Engineer: The target is an Xcc1710-like domain-containing protein from a Rhodospirillaceae bacterium: MEITPLVPENRQIVQSYGIGRFKVSQIEYESSIIVLPLRTLSWAVKALNDINYQNLAPILEEDTKIDILLIGCGKSMQLLPRDFSERWRQNSVAVDVMDTGAACRTYNILSAEGRRVAAALIALD

The starting binder is a nanobody: QVQLVESGGGLVQAGGSLRLSCGASGTISSFYGMGWYRQASGKQRELVASIFPGDLIIYADSVKGRFTISRDNAKNTVYLQMNSLKPEDTAVYYCKARRNGDDYRENYWGQGTQVTVSS

Computed backbone of the complex, before any changes:
């Protein structure tokens, strides 16, 4: 008998997103958020240019190791400074930037595959 | 077995400076990050500063511009330079080190060193 692998109870699933809001694992948020492997946090960042190492501290301080950080940068794709990704790579975190909707979908896929992924999602305005 | 040994605490007048050191004993080839936390009497322990690979540094807002964290990788030692000290900086300061495990990070704490800033 083959036993189907169970998804951990705390695994986060981005269920929906909209203007100024997200729904993650039955909980509604009215702000930008950071979705970690086993929990979700409200996030004060409202624009890509406001992102820095300080407001992404949860990625570095989370007890679950994070291999992949998705950044949802709002409605349309934008670029981060070149050395930003290198500093994260030195911490064994691969950073990828995309629009917020794409980041939500990509997070769910990678999380379901058992990857250690986090998503920092700027809310749509 | 890893042990963290803090030093450099003490009594200082407001406006003064102190330098904390935290060294790790034992074999330590894989610390992910090191940092300082503090706990004032009757309050929750709070982050003061952390340093991660690539010199990625995080400070609490209350200490930015006054405190500087640094490390010496050859000695597996982290330092906290505390300048322009204020009475509200009075607390027990704890060293924290983190090591990567398989799926999660292991935390190690020192026993703490008292810092007292008199007015």
């Amino acid at each position: 008998m083959e036993i189907t692998p169970l998804v951990p109870e705390n695994r986060q699933i981005v269920q929906s997103y909209g203007i100024g809001r997200f729904k993650v694992s039955q909980i509604e948020y009215e702000s930008s958020i950071i979705v970690l492997p086993l929990r979700t946090l409200s996030w004060a960042v409202k624009a890509l240019n406001d992102i820095n190492y300080q407001n992404l501290a949860p990625i570095l301080e989370e007890d679950t190791k994070i291999d992949i950080l998705l950044i949802g940068c709002g409605k349309s794709m934008q670029l981060l400074p070149r050395d930003f990704s290198e500093r994260w790579r030195q911490n064994s975190v691969a950073v990828d930037v995309m629009d917020t909707g794409a980041a939500c979908r990509t997070y769910n896929i990678l999380s379901a595959e058992g990857r250690r992924v986090a998503a920092a999602l700027i809310a749509l305005d | 077995q890893v042990q963290l040994v803090e030093s450099g605490g003490g009594l200082v007048q407001a406006g003064g400076s102190l330098r904390l050191s935290c060294g790790a004993s034992g074999t330590i080839s894989s610390f992910y990050g090191m940092g300082w936390y503090r706990q004032a009497s009757g309050k929750q322990r709070e982050l003061v500063a952390s340093i991660f690979p690539g010199d990625l540094i995080i400070y609490a807002d209350s200490v930015k511009g006054r405190f500087t964290i640094s490390r010496d990788n050859a000695k597996n030692t982290v330092y906290l330079q505390m300048n322009s000290l204020k009475p509200e900086d009075t607390a027990v300061y704890y060293c924290k080190a983190r090591r990567n495990g398989d799926d999660y990070r292991e935390n190690y704490w020192g026993q703490g060193t008292q810092v007292t800033v008199s007015s």

How does it sit, numbering each chain sequentially rather than by an antibody scheme?

Analyst: Every structure and binding effect here is computed, not measured. The binder's Tyr32, Phe52 and Leu56 gather around Leu60 on a target helix. CDR3 follows the target loop from Glu62 to Lys65, pairing backbones with it, while binder Arg98 and Asp103 form salt bridges to target Asp63 and Arg116, respectively.

Engineer: The first trial changes aspartate 102 to glutamate in CDR3, where the backbone hydrogen-bonds to target Lys65 and Arg116. What does that do to the strength of the complex?

Analyst: Nothing notable is predicted, so Asp102 stays. Glu102 keeps only the Arg116 bond, suggesting the other is dispensable.

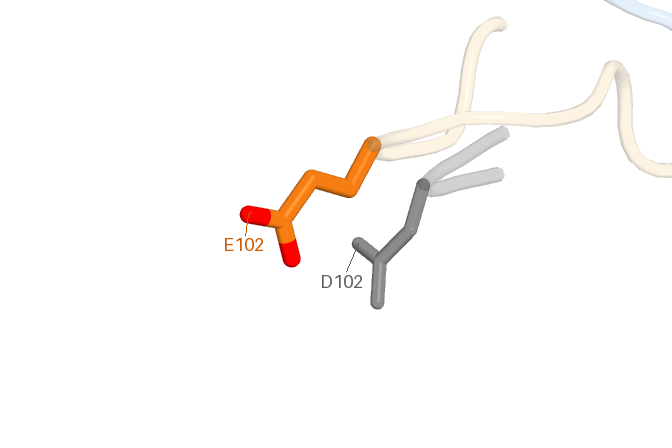
Aspartate 102 to glutamate, with the old side chain gray and the new orange; target residues, blue in other close-ups, are too distant to appear. These views use one predicted model apiece and draw its polar contacts as dashes; the description keeps to bonds found in a majority of the models.

Engineer: Next come isoleucine 58 to threonine in CDR2 and arginine 98 to phenylalanine. Ile58 rests on target Gln54 and Ala57; Arg98, besides its salt bridge, bonds to the target backbone from Leu60 to Glu62. Which binds more tightly, variant or starting design?

Analyst: The starting design, by a large predicted margin. The variant has no reliable pose. Phenylalanine cannot supply arginine's polar bonds, but either replacement could be responsible.

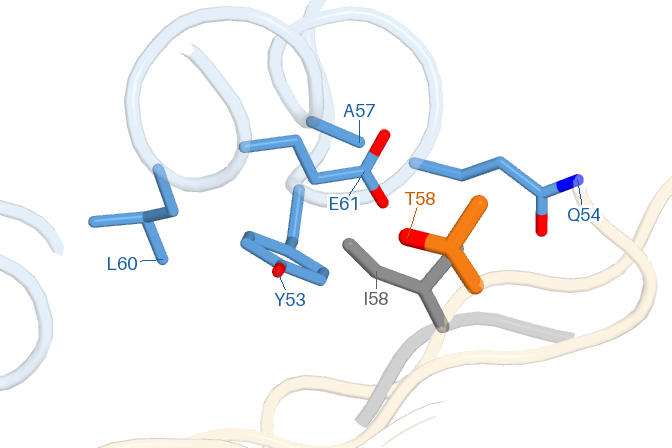
Isoleucine 58 to threonine, near target Gln54, Ala57 and Leu60.

Engineer: Now arginine 98 to lysine alone, with those same bonds at stake. True or false: it binds less tightly.

Analyst: False; predicted binding is roughly equal, and Arg98 stays. Lysine retains the target Asp63 salt bridge and the Glu61 contacts, so a long, positive side chain may suffice.

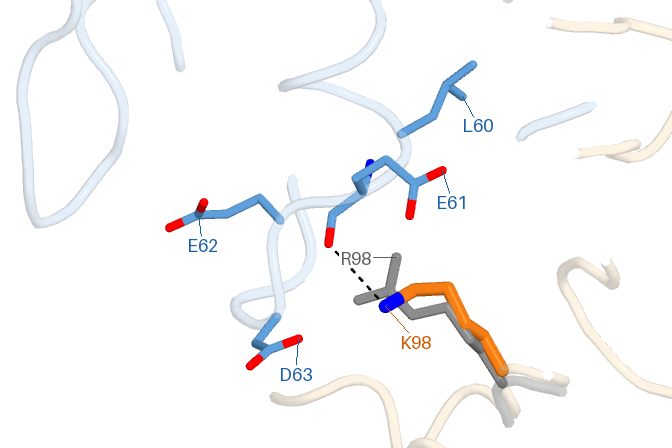
Arginine 98 to lysine, beside target Leu60 through Asp63.

Engineer: In CDR2, Pro53 touches target Asn91 and bonds to it through the backbone. Tell me whether proline 53 to threonine improves affinity.

Analyst: No, computed affinity is steady, so it is not kept. Thr53 preserves that bond and touches target Gln90. Gains may offset losses elsewhere, including binder Arg98's salt bridge.

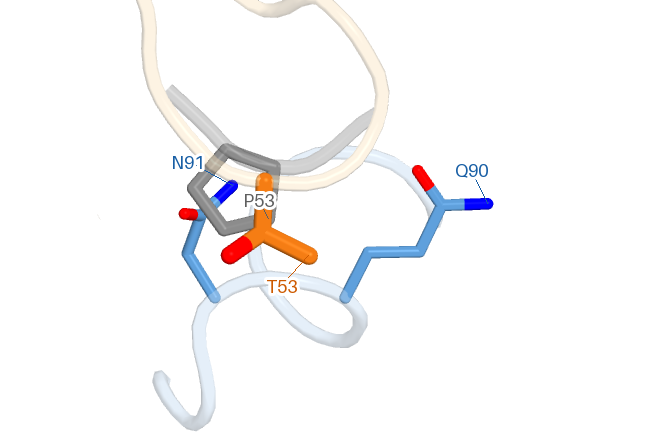
Proline 53 to threonine, with target Gln90 and Asn91.

Engineer: CDR3's Arg105 bonds to the target backbone at Leu60, Glu62 and Asp63, and leans on Lys65. What does arginine 105 to isoleucine do to the complex?

Analyst: Its predicted strength hardly changes, and Arg105 stays. Ile105 loses those bonds but lies against target Thr64 and Lys65. A new salt bridge from binder Lys96 to target Asp63 may compensate.

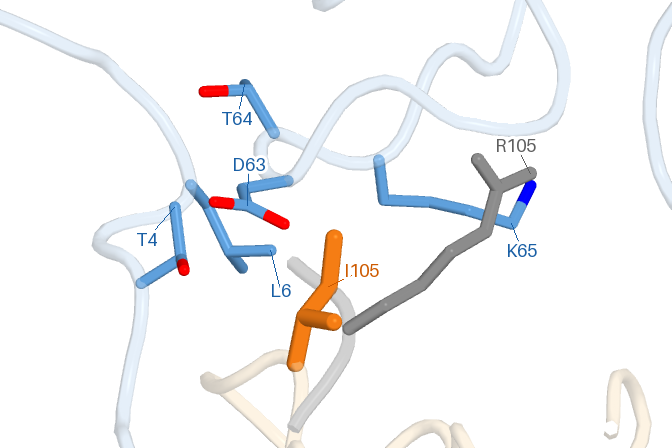
Arginine 105 to isoleucine near target Asp63, Thr64 and Lys65, with the old binder overlaid on the new pose.

Engineer: Take serine 50 to aspartate with aspartate 103 to phenylalanine. CDR2's Ser50 grazes target Glu61; Asp103 pairs backbones with target Lys65 and bridges to Arg116. Does this or the best design so far bind more tightly?

Analyst: The best design so far is predicted to be far tighter, and the variant cannot be placed confidently. Repulsion from target Glu61 and loss of the salt bridge are both plausible causes.

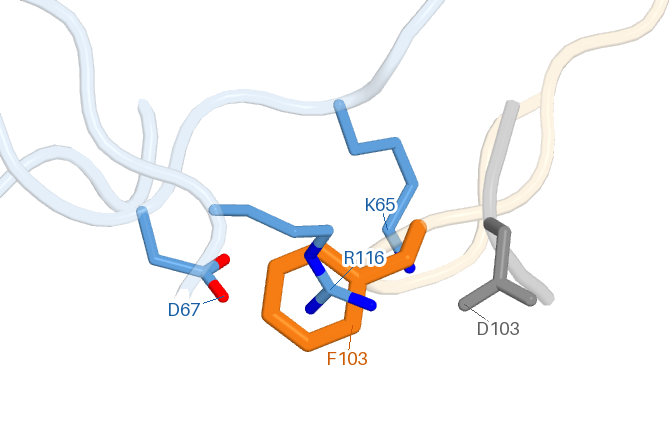
Aspartate 103 to phenylalanine, overlaid on the earlier pose near target Lys65, Asp67 and Arg116.

Engineer: Next are tyrosine 32 to leucine in CDR1 and proline 53 to asparagine. Both old residues touch target Asn91, and the tyrosine also meets Leu60. True or false: this variant binds less tightly.

Analyst: False; it is predicted to bind more tightly, and both replacements carry forward. Leu32 still touches target Asn91. Binder Asn53 and Gly54 gain hydrogen bonds to target Gln90, perhaps outweighing those lost to Arg87. Neither replacement can be credited alone.

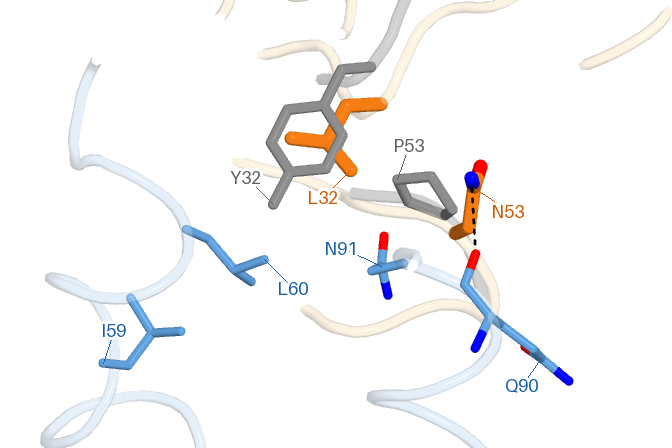
Tyrosine 32 to leucine and proline 53 to asparagine, with target Leu60, Gln90 and Asn91.

Engineer: In CDR3, Gly101's backbone bonds to target Lys65, and Tyr104 sits against target Thr64. Does glycine 101 to proline with tyrosine 104 to phenylalanine improve affinity?

Analyst: No, predicted affinity drops, and both are discarded. Neither new residue holds a lasting contact, and backbone pairing with target Asp63 and Lys65 disappears. Proline's rigidity may distort the loop, though its effect is not isolated.

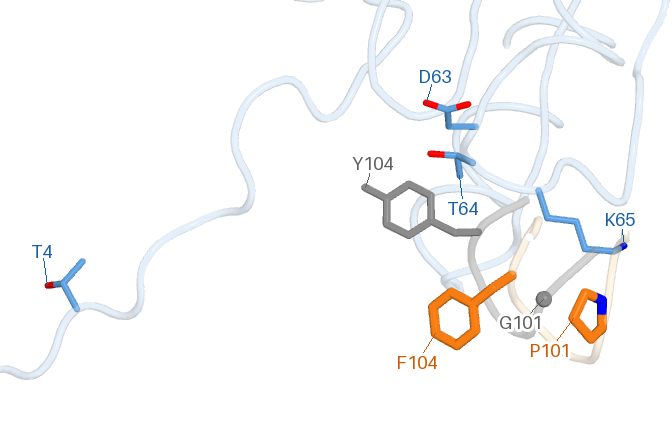
Glycine 101 to proline and tyrosine 104 to phenylalanine, near target Asp63, Thr64 and Lys65.

Engineer: Binder Ile58 now rests on target Ala57, with Tyr104 still on target Thr64. What do isoleucine 58 to glutamine and tyrosine 104 to leucine do to the complex?

Analyst: They are predicted to weaken it greatly, so neither stays. Lost packing at either site could explain it, but there is no dependable pose to inspect.

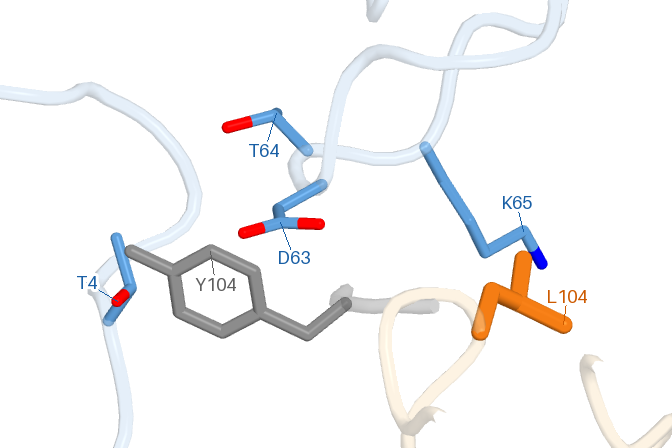
Tyrosine 104 to leucine, overlaid on the earlier pose near target Asp63, Thr64 and Lys65.

Engineer: Consider aspartate 55 to glutamine with arginine 105 to isoleucine. CDR2's Asp55 brushes target Arg87; Arg105 has its earlier partners plus target Ile59. Which binds more tightly, this or the best design so far?

Analyst: Neither; they look equivalent in the prediction, so nothing changes. Gln55 has no stable contact, while Ile105 keeps the backbone pairing with target Asp63. New bonds elsewhere, including binder Asn100 to target Ser92, may balance those arginine supplied.

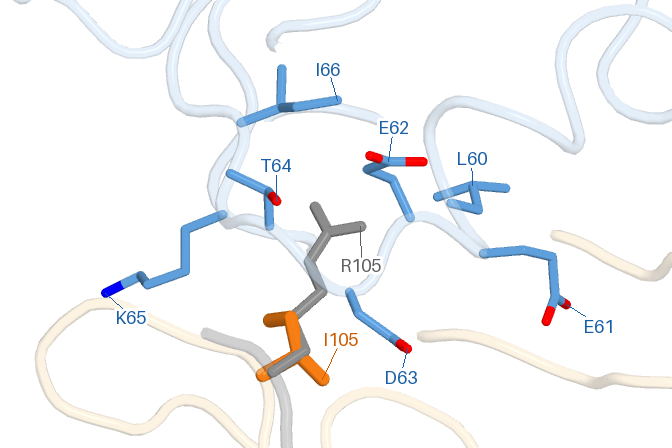
Arginine 105 to isoleucine, along target Leu60 through Ile66.

Engineer: Starting from those same arginine contacts, true or false: arginine 105 to histidine loosens binding.

Analyst: False; modelled binding is about equal, and Arg105 remains. Histidine pairs backbones with target Asp63 and touches Lys65, again suggesting that arginine's side-chain bonds are optional.

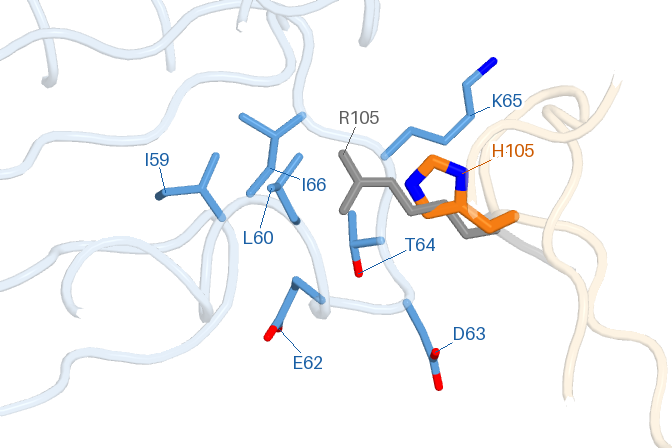
Arginine 105 to histidine, near target Leu60, Asp63 and Lys65.

Engineer: CDR2's Tyr59 bonds through its backbone to target Gln54, and binder Asp103 still holds target Lys65 and Arg116. Does tyrosine 59 to leucine with aspartate 103 to glutamate improve affinity?

Analyst: No, predicted affinity holds level, and neither is adopted. Both backbone bonds survive while the Arg116 salt bridge goes, so that bridge appears expendable.

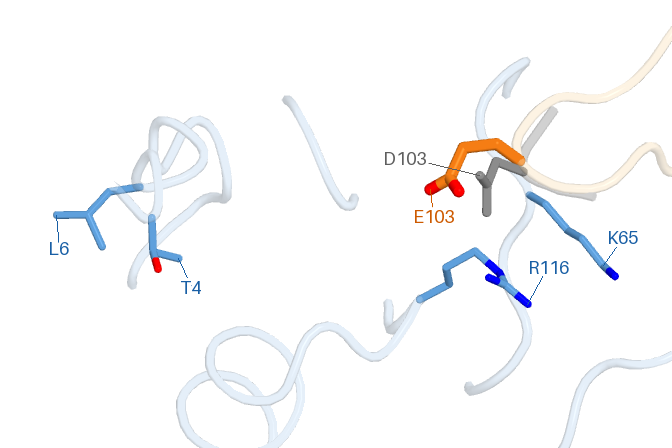
Aspartate 103 to glutamate, with target Lys65 and Arg116.

Engineer: CDR2's Leu56 nestles against target Tyr53, Leu60 and Trp88. What does leucine 56 to isoleucine do to the complex?

Analyst: It strengthens it in the prediction and carries forward. Ile56 keeps those contacts and adds target Arg87. Leucine also reached Arg87 in some variants without an overall gain, so isoleucine's different branching may simply fit this hydrophobic patch better.

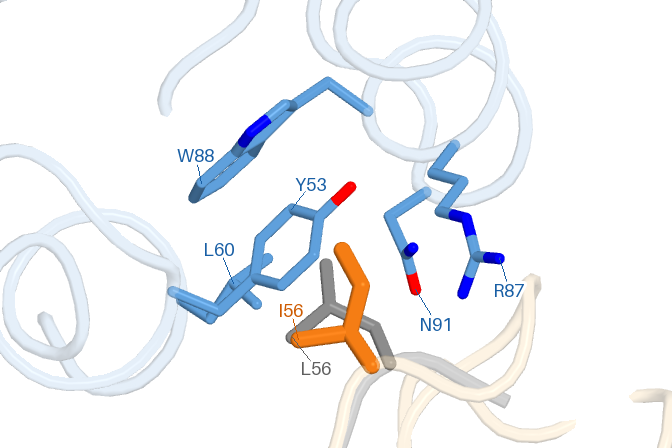
Leucine 56 to isoleucine, among target Tyr53, Leu60, Arg87 and Trp88.

Engineer: CDR2's Phe52 lies on target Leu60. Compare phenylalanine 52 to tyrosine with the best design so far: which binds more tightly?

Analyst: The tyrosine variant is predicted to, and it is kept. The ring still covers target Leu60 and also meets Glu61. Its added hydroxyl probably explains the gain, as Tyr52 hydrogen-bonds to Glu61 and the Leu60 backbone.

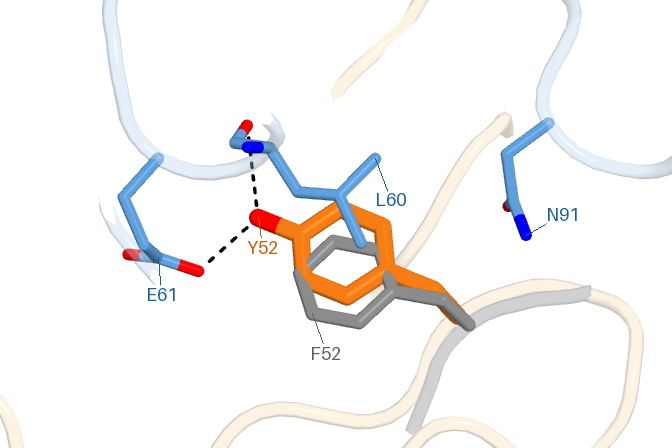
Phenylalanine 52 to tyrosine, beside target Leu60, Glu61 and Asn91.

Engineer: Binder Arg105 still bonds to the target backbone at Ile59, Leu60, Glu62 and Asp63. True or false: arginine 105 to proline weakens binding.

Analyst: True, predicted binding is weaker, so Arg105 stays. Proline touches target Asp63 through Lys65 but cannot donate a hydrogen bond. Binder Arg98 also loses its hold on target Glu61 and Asp63. Since isoleucine once lost the backbone pairing harmlessly, the combined losses are the likelier cause.

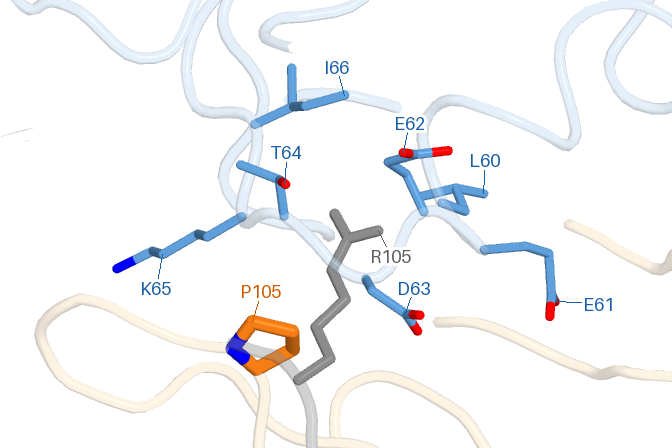
Arginine 105 to proline, along target Leu60 through Ile66.

Engineer: Which design is best overall?

Analyst: It combines tyrosine 32 to leucine, phenylalanine 52 to tyrosine, proline 53 to asparagine and leucine 56 to isoleucine. Its interface is confidently modelled, and its predicted binding is far better than the starting design's. The sequence is: QVQLVESGGGLVQAGGSLRLSCGASGTISSFLGMGWYRQASGKQRELVASIYNGDIIIYADSVKGRFTISRDNAKNTVYLQMNSLKPEDTAVYYCKARRNGDDYRENYWGQGTQVTVSS

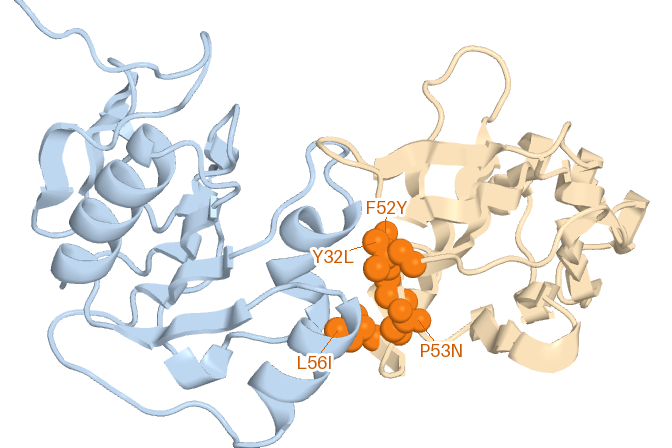
The final complex, target pale blue and binder pale orange, with changed side chains as orange spheres.

Engineer: What does this target want from a binder?

Analyst: The predictions favor hydrophobic packing around target Leu60, edged with hydrogen bonds. On the binder, that means branched Ile56, Tyr52 reaching target Glu61, and Leu32 together with Asn53 beside target Gln90 and Asn91. They also favor keeping binder position 98 positive and CDR3's backbone paired with the target loop, while positions 102 and 105 allow some variety.

They disfavor proline at 105, and proline at 101 combined with phenylalanine at 104. The largest predicted losses come from paired replacements that make position 58 polar while altering 98 or 104, or that make 50 acidic and 103 aromatic, though each replacement's share remains unknown.